Biochemist: What is the target, and where does the binder sit?

Structural biologist: It is a DUF1488 family protein from Bordetella, possibly one domain of it. The site spans several strands and neighbouring loops. Every structure and outcome I describe is a prediction, unverified by experiment.

Biochemist: The target sequence is: MFDETARFSPNPKGVAFAFDDRGGDPCVGWVSVDALAELMGKDLSQSEALAAYEKHFCRIHAIVERKISVSQGSRVFVEDLFGA

The starting antibody Fv is: VH: EVQLQESGPSLVKPSQTLSLTCSVTGDSVTSGYWSWIRKFPGNKLEYMGYIDSDGDTYYHPSLKSRISITRDTSKNQYYLQLNSVTTEDTATYYCARISKNYWGQGTSVTVSS VL: DIVLTQSPATLSVTPGDSVSLSCRASQSISDRLHWYQQKSHESPRLLIKYASILLSGIPSRFSGSGSGTDFTLSINSVETEDFGMYFCQQVYNLSLTFGGGTKLEIK

Computed backbone of the complex, before any changes:
Amino acid sequence: MFDETARFSPNPKGVAFAFDDRGGDPCVGWVSVDALAELMGKDLSQSEALAAYEKHFCRIHAIVERKISVSQGSRVFVEDLFGA
Amino acid sequence: EVQLQESGPSLVKPSQTLSLTCSVTGDSVTSGYWSWIRKFPGNKLEYMGYIDSDGDTYYHPSLKSRISITRDTSKNQYYLQLNSVTTEDTATYYCARISKNYWGQGTSVTVSS
Amino acid sequence: DIVLTQSPATLSVTPGDSVSLSCRASQSISDRLHWYQQKSHESPRLLIKYASILLSGIPSRFSGSGSGTDFTLSINSVETEDFGMYFCQQVYNLSLTFGGGTKLEIK
Repeated sequence: MFDETARFSPNPKGVAFAFDDRGGDPCVGWVSVDALAELMGKDLSQSEALAAYEKHFCRIHAIVERKISVSQGSRVFVEDLFGA
Repeated sequence: EVQLQESGPSLVKPSQTLSLTCSVTGDSVTSGYWSWIRKFPGNKLEYMGYIDSDGDTYYHPSLKSRISITRDTSKNQYYLQLNSVTTEDTATYYCARISKNYWGQGTSVTVSS
Repeated sequence: DIVLTQSPATLSVTPGDSVSLSCRASQSISDRLHWYQQKSHESPRLLIKYASILLSGIPSRFSGSGSGTDFTLSINSVETEDFGMYFCQQVYNLSLTFGGGTKLEIK
């Protein structure tokens, strides 16, 4: 389930969202606009970035979960789209 | 044994900045999620935000323009800064490592002229 | 925003009674609900994560159930140390909203 309250976050530009790590802490992830643009194959406005998150949330959330499990934080950048 | 303790002023004037310290012993502030929560008069709780193991922060959307959470790993402390306070920020403030149930005792802050 | 409505506001019981506390969400939040306890003059503590998973160190007389919009915290055979406030919290979205609380008090 994507986060309906996901928000555009400036400086740096990205989308913040809630996610579930099952640990009991509140967990918030973030994906850069550049990563979302890479997924969409074009530059994105603020509203387009939010729509891109909604469209690709499964992949984005899976990356966050993987990064948390190896202590690499909860932020998704372009390079994370291509790594294990 | 892990202990958390809040410290800071008990009285702050409107429009000023509230600054609180959470001192942590027995665990590292770089291990997991370290939160600030407050309880208003009338027993209403609000989640304010956290700083995680990488130093990344989350802030409640209603506070995002006014809140900052930072840390000093050499002192094993993390901090709350809340700018431009009003009387509506009067509350008891708690620092916490929620999933481990480590909580400070809470510090009462009154915002009043 | 997701609103959590806790009922009743106050529940008066005798030690040994079994009780159920209700939390209703304004929209489906799956199992993304936590329960907290706060006794008088104490800090909150997390009791149950994700509707039904009891945290380590919490007595087994506490249990949680529900999914979607309707959630229940149950205390089997209330003990004197159980009196205090109980809060639900949704962890479904960024607002991380708490309910208004239920006060459990001695009859």

Numbering runs sequentially along each chain. Binder residues carry VH or VL, and unprefixed residues are the target's. Would VH D56K + VH S99G tighten or loosen the grip?

Structural biologist: Loosen it greatly, the prediction says. Originally, VH D56 forms a salt bridge with R75, and VH S99 hydrogen-bonds to D25. The variant has no reliable placement, so I can only infer that lysine repels R75 and glycine sacrifices a useful hydroxyl. The starting design remains the current lead.

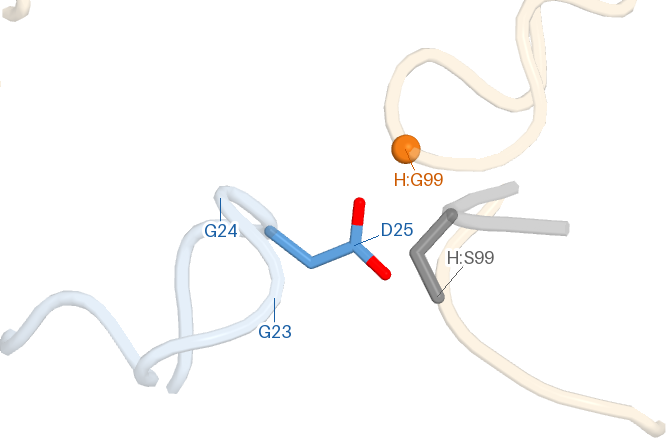
VH S99G beside G23, G24 and D25, with the old side chain gray, the new orange and target residues blue. The close-ups each come from a single predicted structure, whose polar contacts are dashed; the discussion ignores those that don't recur across predictions.

Biochemist: How does VH D54G + VL L96W compare with the current lead?

Structural biologist: It probably outperforms it by far, and becomes the current lead. Leucine touches only P26, whereas the broader tryptophan also covers C27. The glycine grazes the S71–G73 loop. The binder shifts, giving VH Y33 a hydrogen bond to D21 and bringing VH Y50 onto C27. Either edit could be responsible.

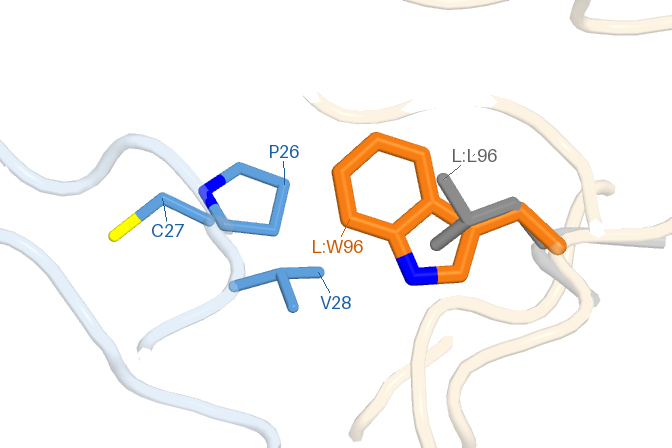
VL L96W near P26, C27 and V28, with the old binder laid onto the new pose.

Biochemist: Does VH D52E + VL Y50I reduce binding?

Structural biologist: Yes, predicted binding falls sharply. The longer glutamate gains hydrogen bonds to S74, but isoleucine cannot make the tyrosine's bonds to D20 and the G24 backbone. VH Y33 also loses its bond to D21. The losses may outweigh the gains.

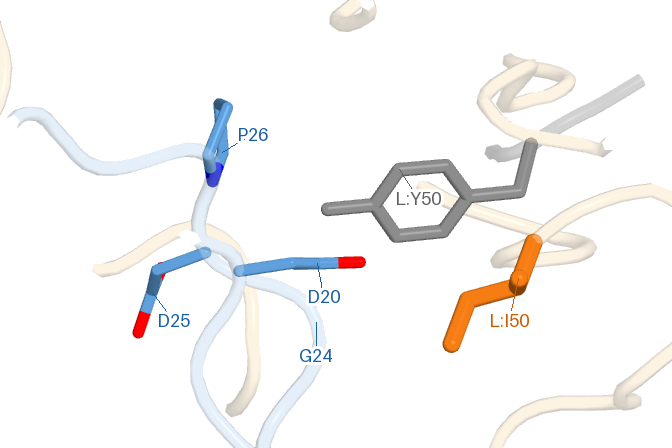
VL Y50I beside D20 and G24–P26.

Biochemist: Any binding benefit from VH Y33S + VH D56E + VL R32G?

Structural biologist: None, it's a large predicted liability. Serine gives up the tyrosine's contacts with D21 and C27. Glutamate stays against R75 but leaves G73 and S74, and glycine removes the salt bridge to D20. The binder shifts, plausibly because several anchors go together.

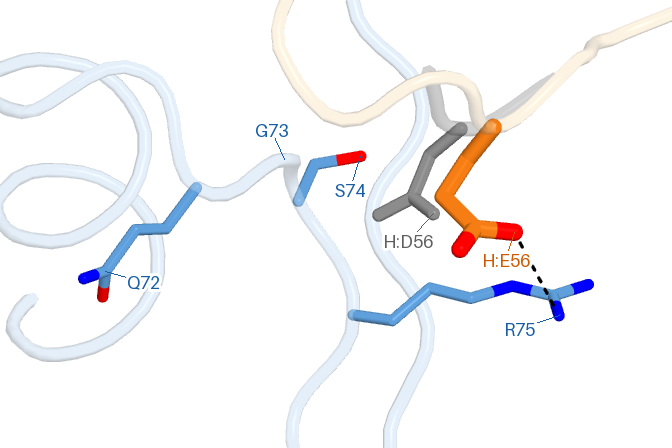
VH D56E beside Q72–R75.

Biochemist: Would VL R32K + VL W96L tighten or loosen the hold?

Structural biologist: It is expected to loosen it greatly. Lysine preserves the salt bridge to D20, but leucine no longer reaches C27. VH Y50 also leaves C27, and VH Y33 leaves D21. That suggests tryptophan supports the whole arrangement, though the lysine may contribute to the decline.

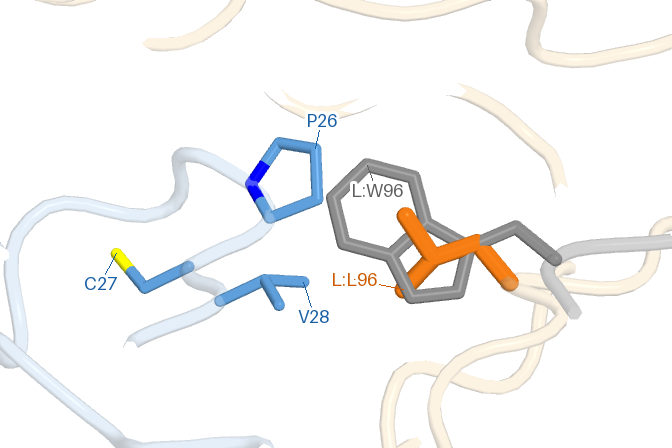
VL W96L beside P26, C27 and V28.

Biochemist: Evaluate VL K49Y + VL Y92N against the current lead.

Structural biologist: It probably underperforms badly. The new tyrosine rests on G24, which lysine only brushes, while asparagine loses most of the contact with T5. Nearby, VL R32 and VL Y50 lose their bonds to D20, so the added ring may disturb its neighbours.

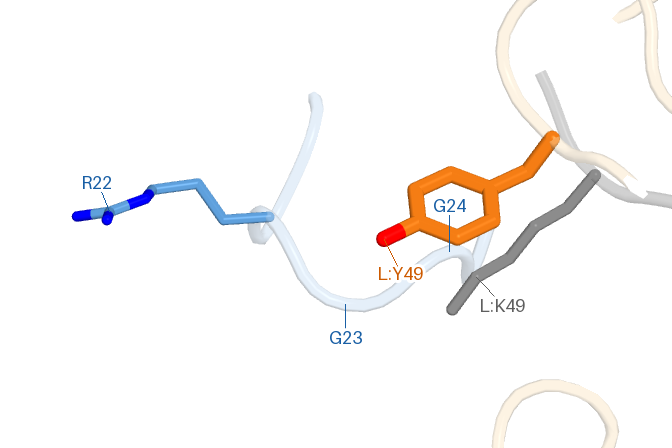
VL K49Y beside R22, G23 and G24.

Biochemist: Does VH T57G + VH Y58M + VL R32F reduce binding?

Structural biologist: Yes, severely, by prediction. In the current lead, these positions supply a backbone hydrogen bond to R75, a ring against V28 and the salt bridge to D20. Phenylalanine cannot replace that charge, but without a dependable pose the new contacts are unknown.

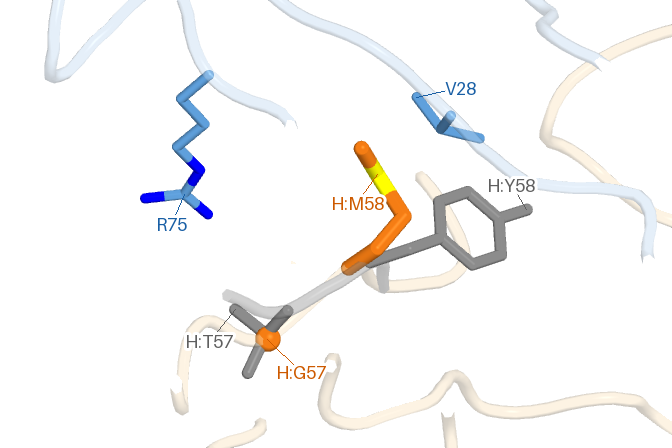
VH T57G + VH Y58M near V28 and R75, with the variant laid onto the earlier pose.

Biochemist: Any gain from VH S53R + VL Y92F?

Structural biologist: None, it's a predicted setback. Arginine adds a salt bridge to D21 and closer contact with S71, and phenylalanine keeps the packing against T5. However, VH R97 loses its bridge to D25. These contacts don't clearly explain the decline.

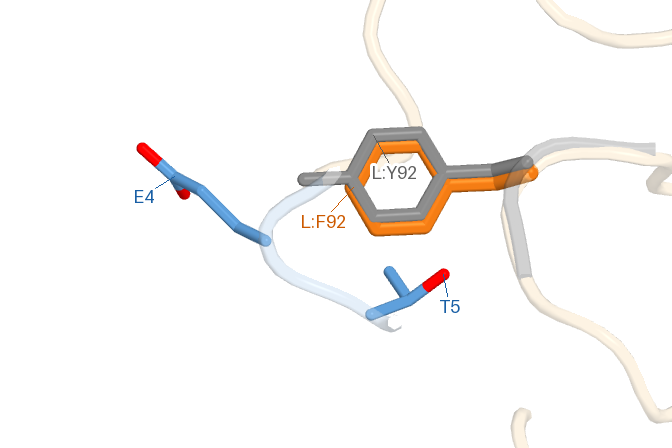
VL Y92F beside E4 and T5.

Biochemist: Would VH S53A + VH G54P + VH S99Y tighten or loosen the grip?

Structural biologist: Loosen it considerably, as modelled. Alanine loses a faint touch on S71, proline presses against G73, and tyrosine trades serine's hydrogen bond to D25 for packing against D25 and P26. D25 switches partners from VH R97 to VL K49. Proline's rigidity or tyrosine's bulk may strain the binder's loops.

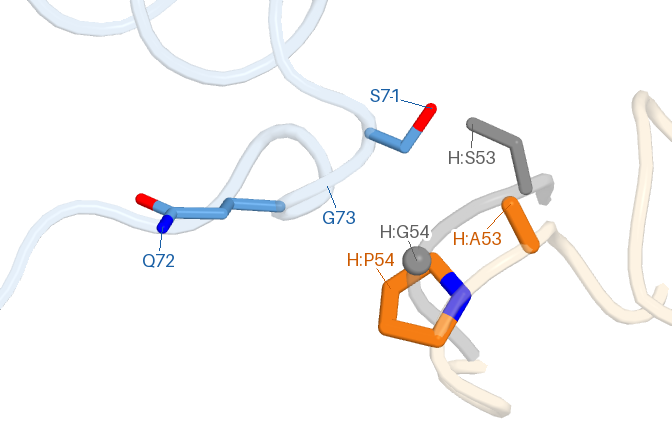
VH S53A + VH G54P beside S71, Q72 and G73.

Biochemist: How does VH Y50L + VL Y50L fare against the current lead?

Structural biologist: It probably falls far short. The VH leucine touches V28, but loses tyrosine's hydrogen bond to that backbone and its contact with C27. The VL leucine lies against D20 without the old bonds to D20 and G24. VH Y33 also leaves D21. This trial cannot apportion the cost.

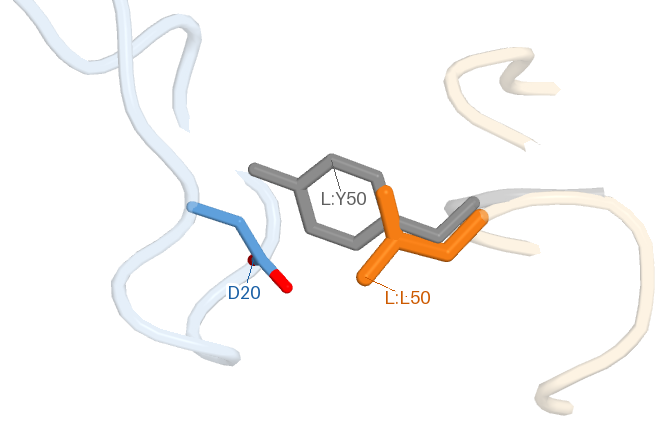
VL Y50L near D20, with the old binder laid onto the new pose.

Biochemist: Does VH Y50W + VH S99H weaken binding?

Structural biologist: Yes, the computed loss is large, and no trustworthy pose emerges. The original tyrosine hydrogen-bonds to the V28 backbone, and the serine to D25. Both replacements are bulkier and lack hydroxyls, so they may not fit those partners.

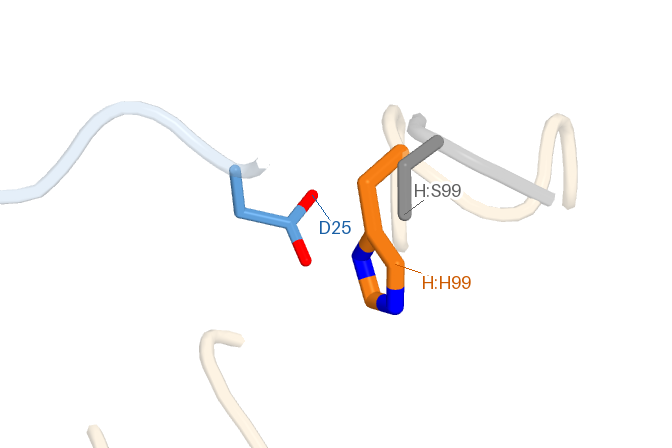
VH S99H near D25, with the variant laid onto the earlier pose.

Biochemist: Any benefit from VH Y58F + VL I29V + VL N93G?

Structural biologist: Yes, a predicted benefit, and all three enter the current lead. Phenylalanine still covers V28, suggesting that the ring suffices there. VL position 29 stays off the target, while glycine exchanges packing against T5 for light touches on T5 and A18. VH R97 loses its bridge to D25, so the contacts leave the gain unexplained.

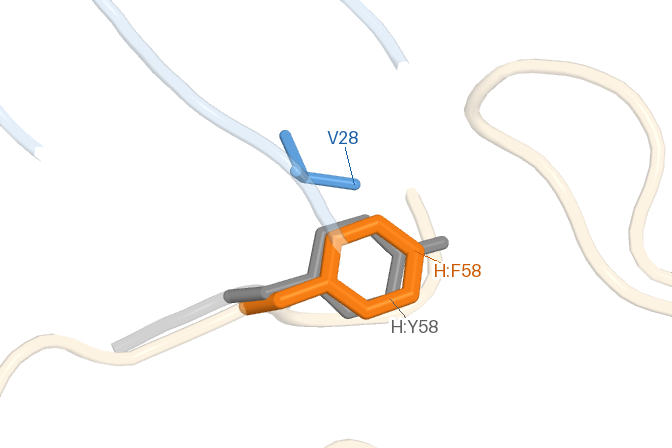
VH Y58F beside V28.

Biochemist: Would VL R32K + VL V91L + VL L94F tighten or loosen the hold?

Structural biologist: Likely loosen it a great deal. This time lysine loses D20. The new leucine keeps P26, but phenylalanine drops A18 from the strand patch that VL L94 covers. VH Y33 also leaves D21. The larger side chains may unseat the binder.

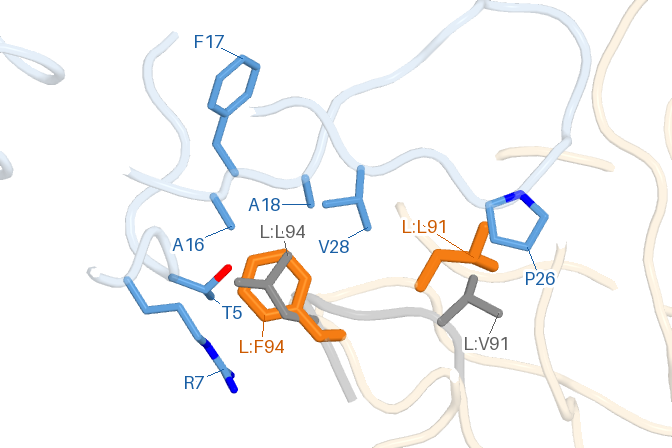
VL V91L + VL L94F near R7, A16–A18, P26 and V28.

Biochemist: Assess VH Y33T + VL S95G against the current lead.

Structural biologist: It probably does much worse. Threonine retains D25 but loses tyrosine's hydrogen bond to D21 and its packing against D21 and C27. VL W96 leaves C27 too. VL position 95 makes no lasting contact either way, so I suspect the missing ring, although glycine could loosen its loop.

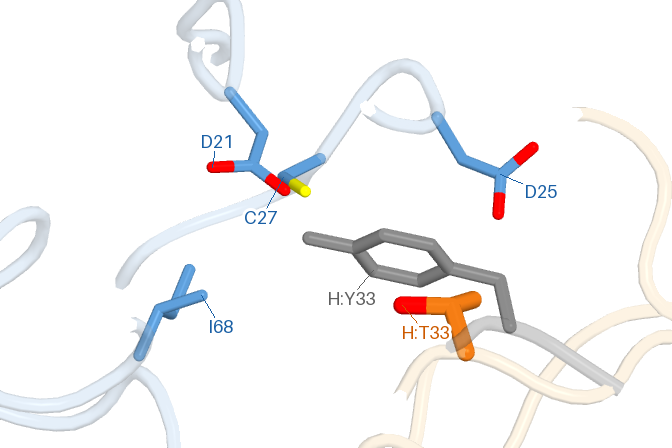
VH Y33T near D21, D25, C27 and I68.

Biochemist: Does VH Y50F + VH F58Y reduce binding?

Structural biologist: Yes, expected binding drops steeply. Both new rings touch V28, but VH F50 loses the backbone hydrogen bond there and the contact with C27. Earlier leads accommodate VH Y58, which points to the missing hydroxyl at VH position 50 without isolating it.

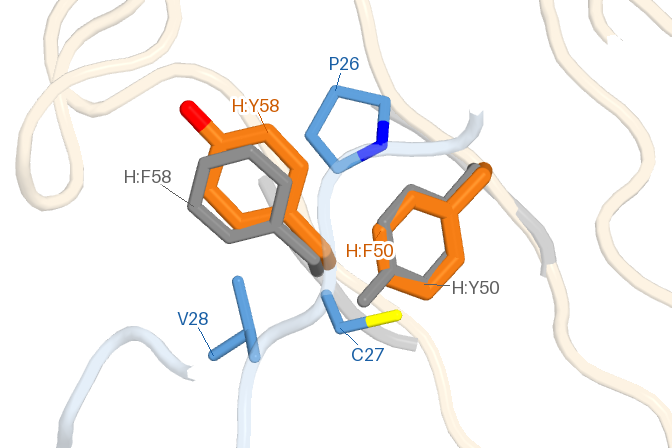
VH Y50F + VH F58Y beside P26, C27 and V28.

Biochemist: Any advantage from VH G54L + VL R32F?

Structural biologist: None, it's a major predicted liability, with no convincing placement. Leucine might crowd the S71–G73 loop that glycine skims, and phenylalanine cannot pair with D20 as arginine does.

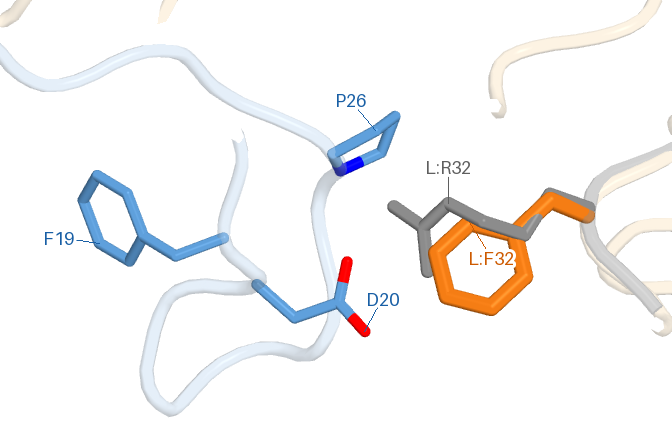
VL R32F near F19, D20 and P26, with the variant laid onto the earlier pose.

Biochemist: Would VH R97N + VL Y50L tighten or loosen the grip?

Structural biologist: Tighten it, by prediction, making this the current lead. Arginine by now only grazes D25, and asparagine makes no stable contact. VL K49 forms a salt bridge to D25, while VH S99 loses its bond there. Leucine gives up D20 and G24 to rest on P26, a suitable nonpolar partner. Alongside VH Y50L, the same leucine meets charged D20 instead, so its value may depend on the accompanying edits.

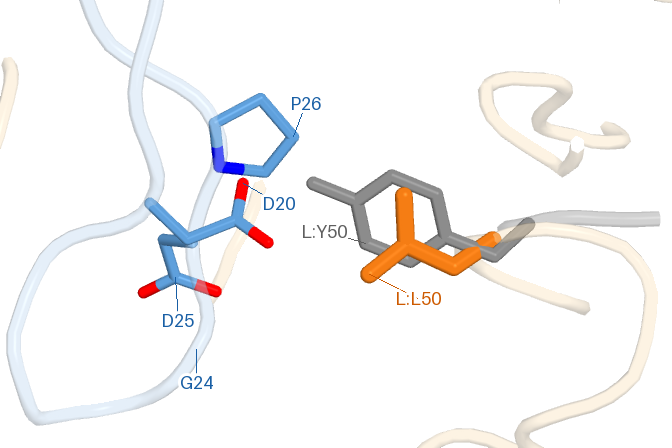
VL Y50L beside D20 and G24–P26.

Biochemist: How does VH T57R + VL V91W + VL W96F compare with the current lead?

Structural biologist: It probably underperforms by a wide margin. Arginine loses threonine's light touch on R75. VL W91 spreads beyond P26 to A18, F19, D20 and C27, but VL F96 and VH Y50 lose C27, and VH Y33 loses D21. The extra packing apparently cannot compensate.

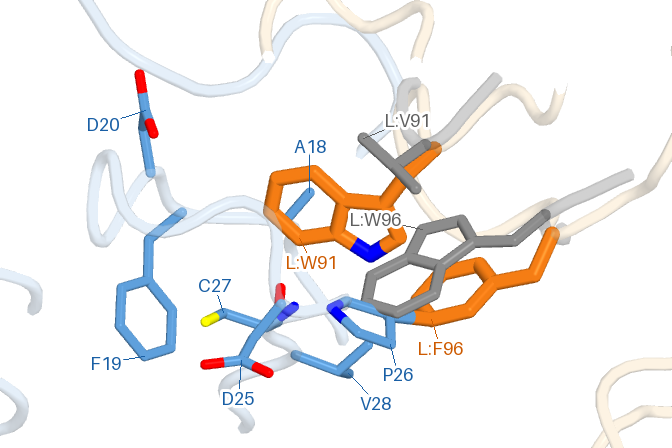
VL V91W + VL W96F near A18–D20 and D25–V28.

Biochemist: Which design is best overall?

Structural biologist: The one carrying VH D54G + VH Y58F + VH R97N + VL I29V + VL Y50L + VL N93G + VL L96W. It has a confidently modelled interface and is predicted to bind far better than the start: VH: EVQLQESGPSLVKPSQTLSLTCSVTGDSVTSGYWSWIRKFPGNKLEYMGYIDSGGDTFYHPSLKSRISITRDTSKNQYYLQLNSVTTEDTATYYCANISKNYWGQGTSVTVSS VL: DIVLTQSPATLSVTPGDSVSLSCRASQSVSDRLHWYQQKSHESPRLLIKLASILLSGIPSRFSGSGSGTDFTLSINSVETEDFGMYFCQQVYGLSWTFGGGTKLEIK

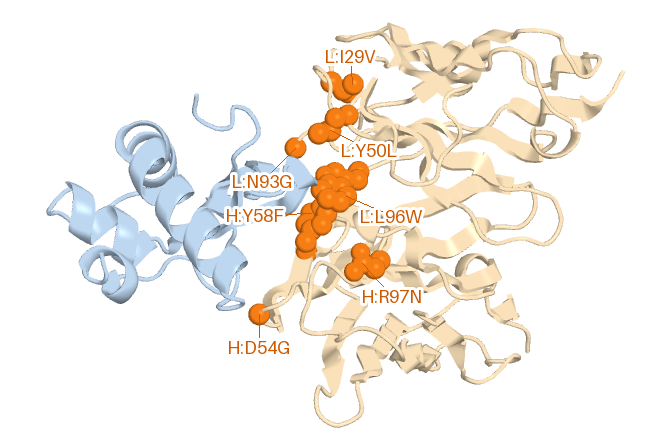
The final complex, with the target pale blue, the binder pale orange and side chains that differ from the start as orange spheres.

Biochemist: What does this target want from a binder?

Structural biologist: The predictions favor nonpolar cover over P26, C27 and V28: tryptophan at VL 96, valine at VL 91, an aromatic ring at VH 58, and leucine at VL 94 reaching across to R7 and A16–A18. Leucine at VL 50 can join them when accompanied by VH N97. They also favor two tyrosines that combine packing with hydrogen bonds, VH Y33 to D21 and VH Y50 to the V28 backbone.

Around that centre, they favor complementary charges: VL R32 for D20, VL K49 for D25 and VH D56 for R75. Small residues appear to suit VH 54 and VH 99.

Because every trial combines edits, these individual preferences are inferences. The predictions argue against removing those charges, replacing either of those tyrosines, or adding bulk that gains contacts while pulling VH Y33 away from D21.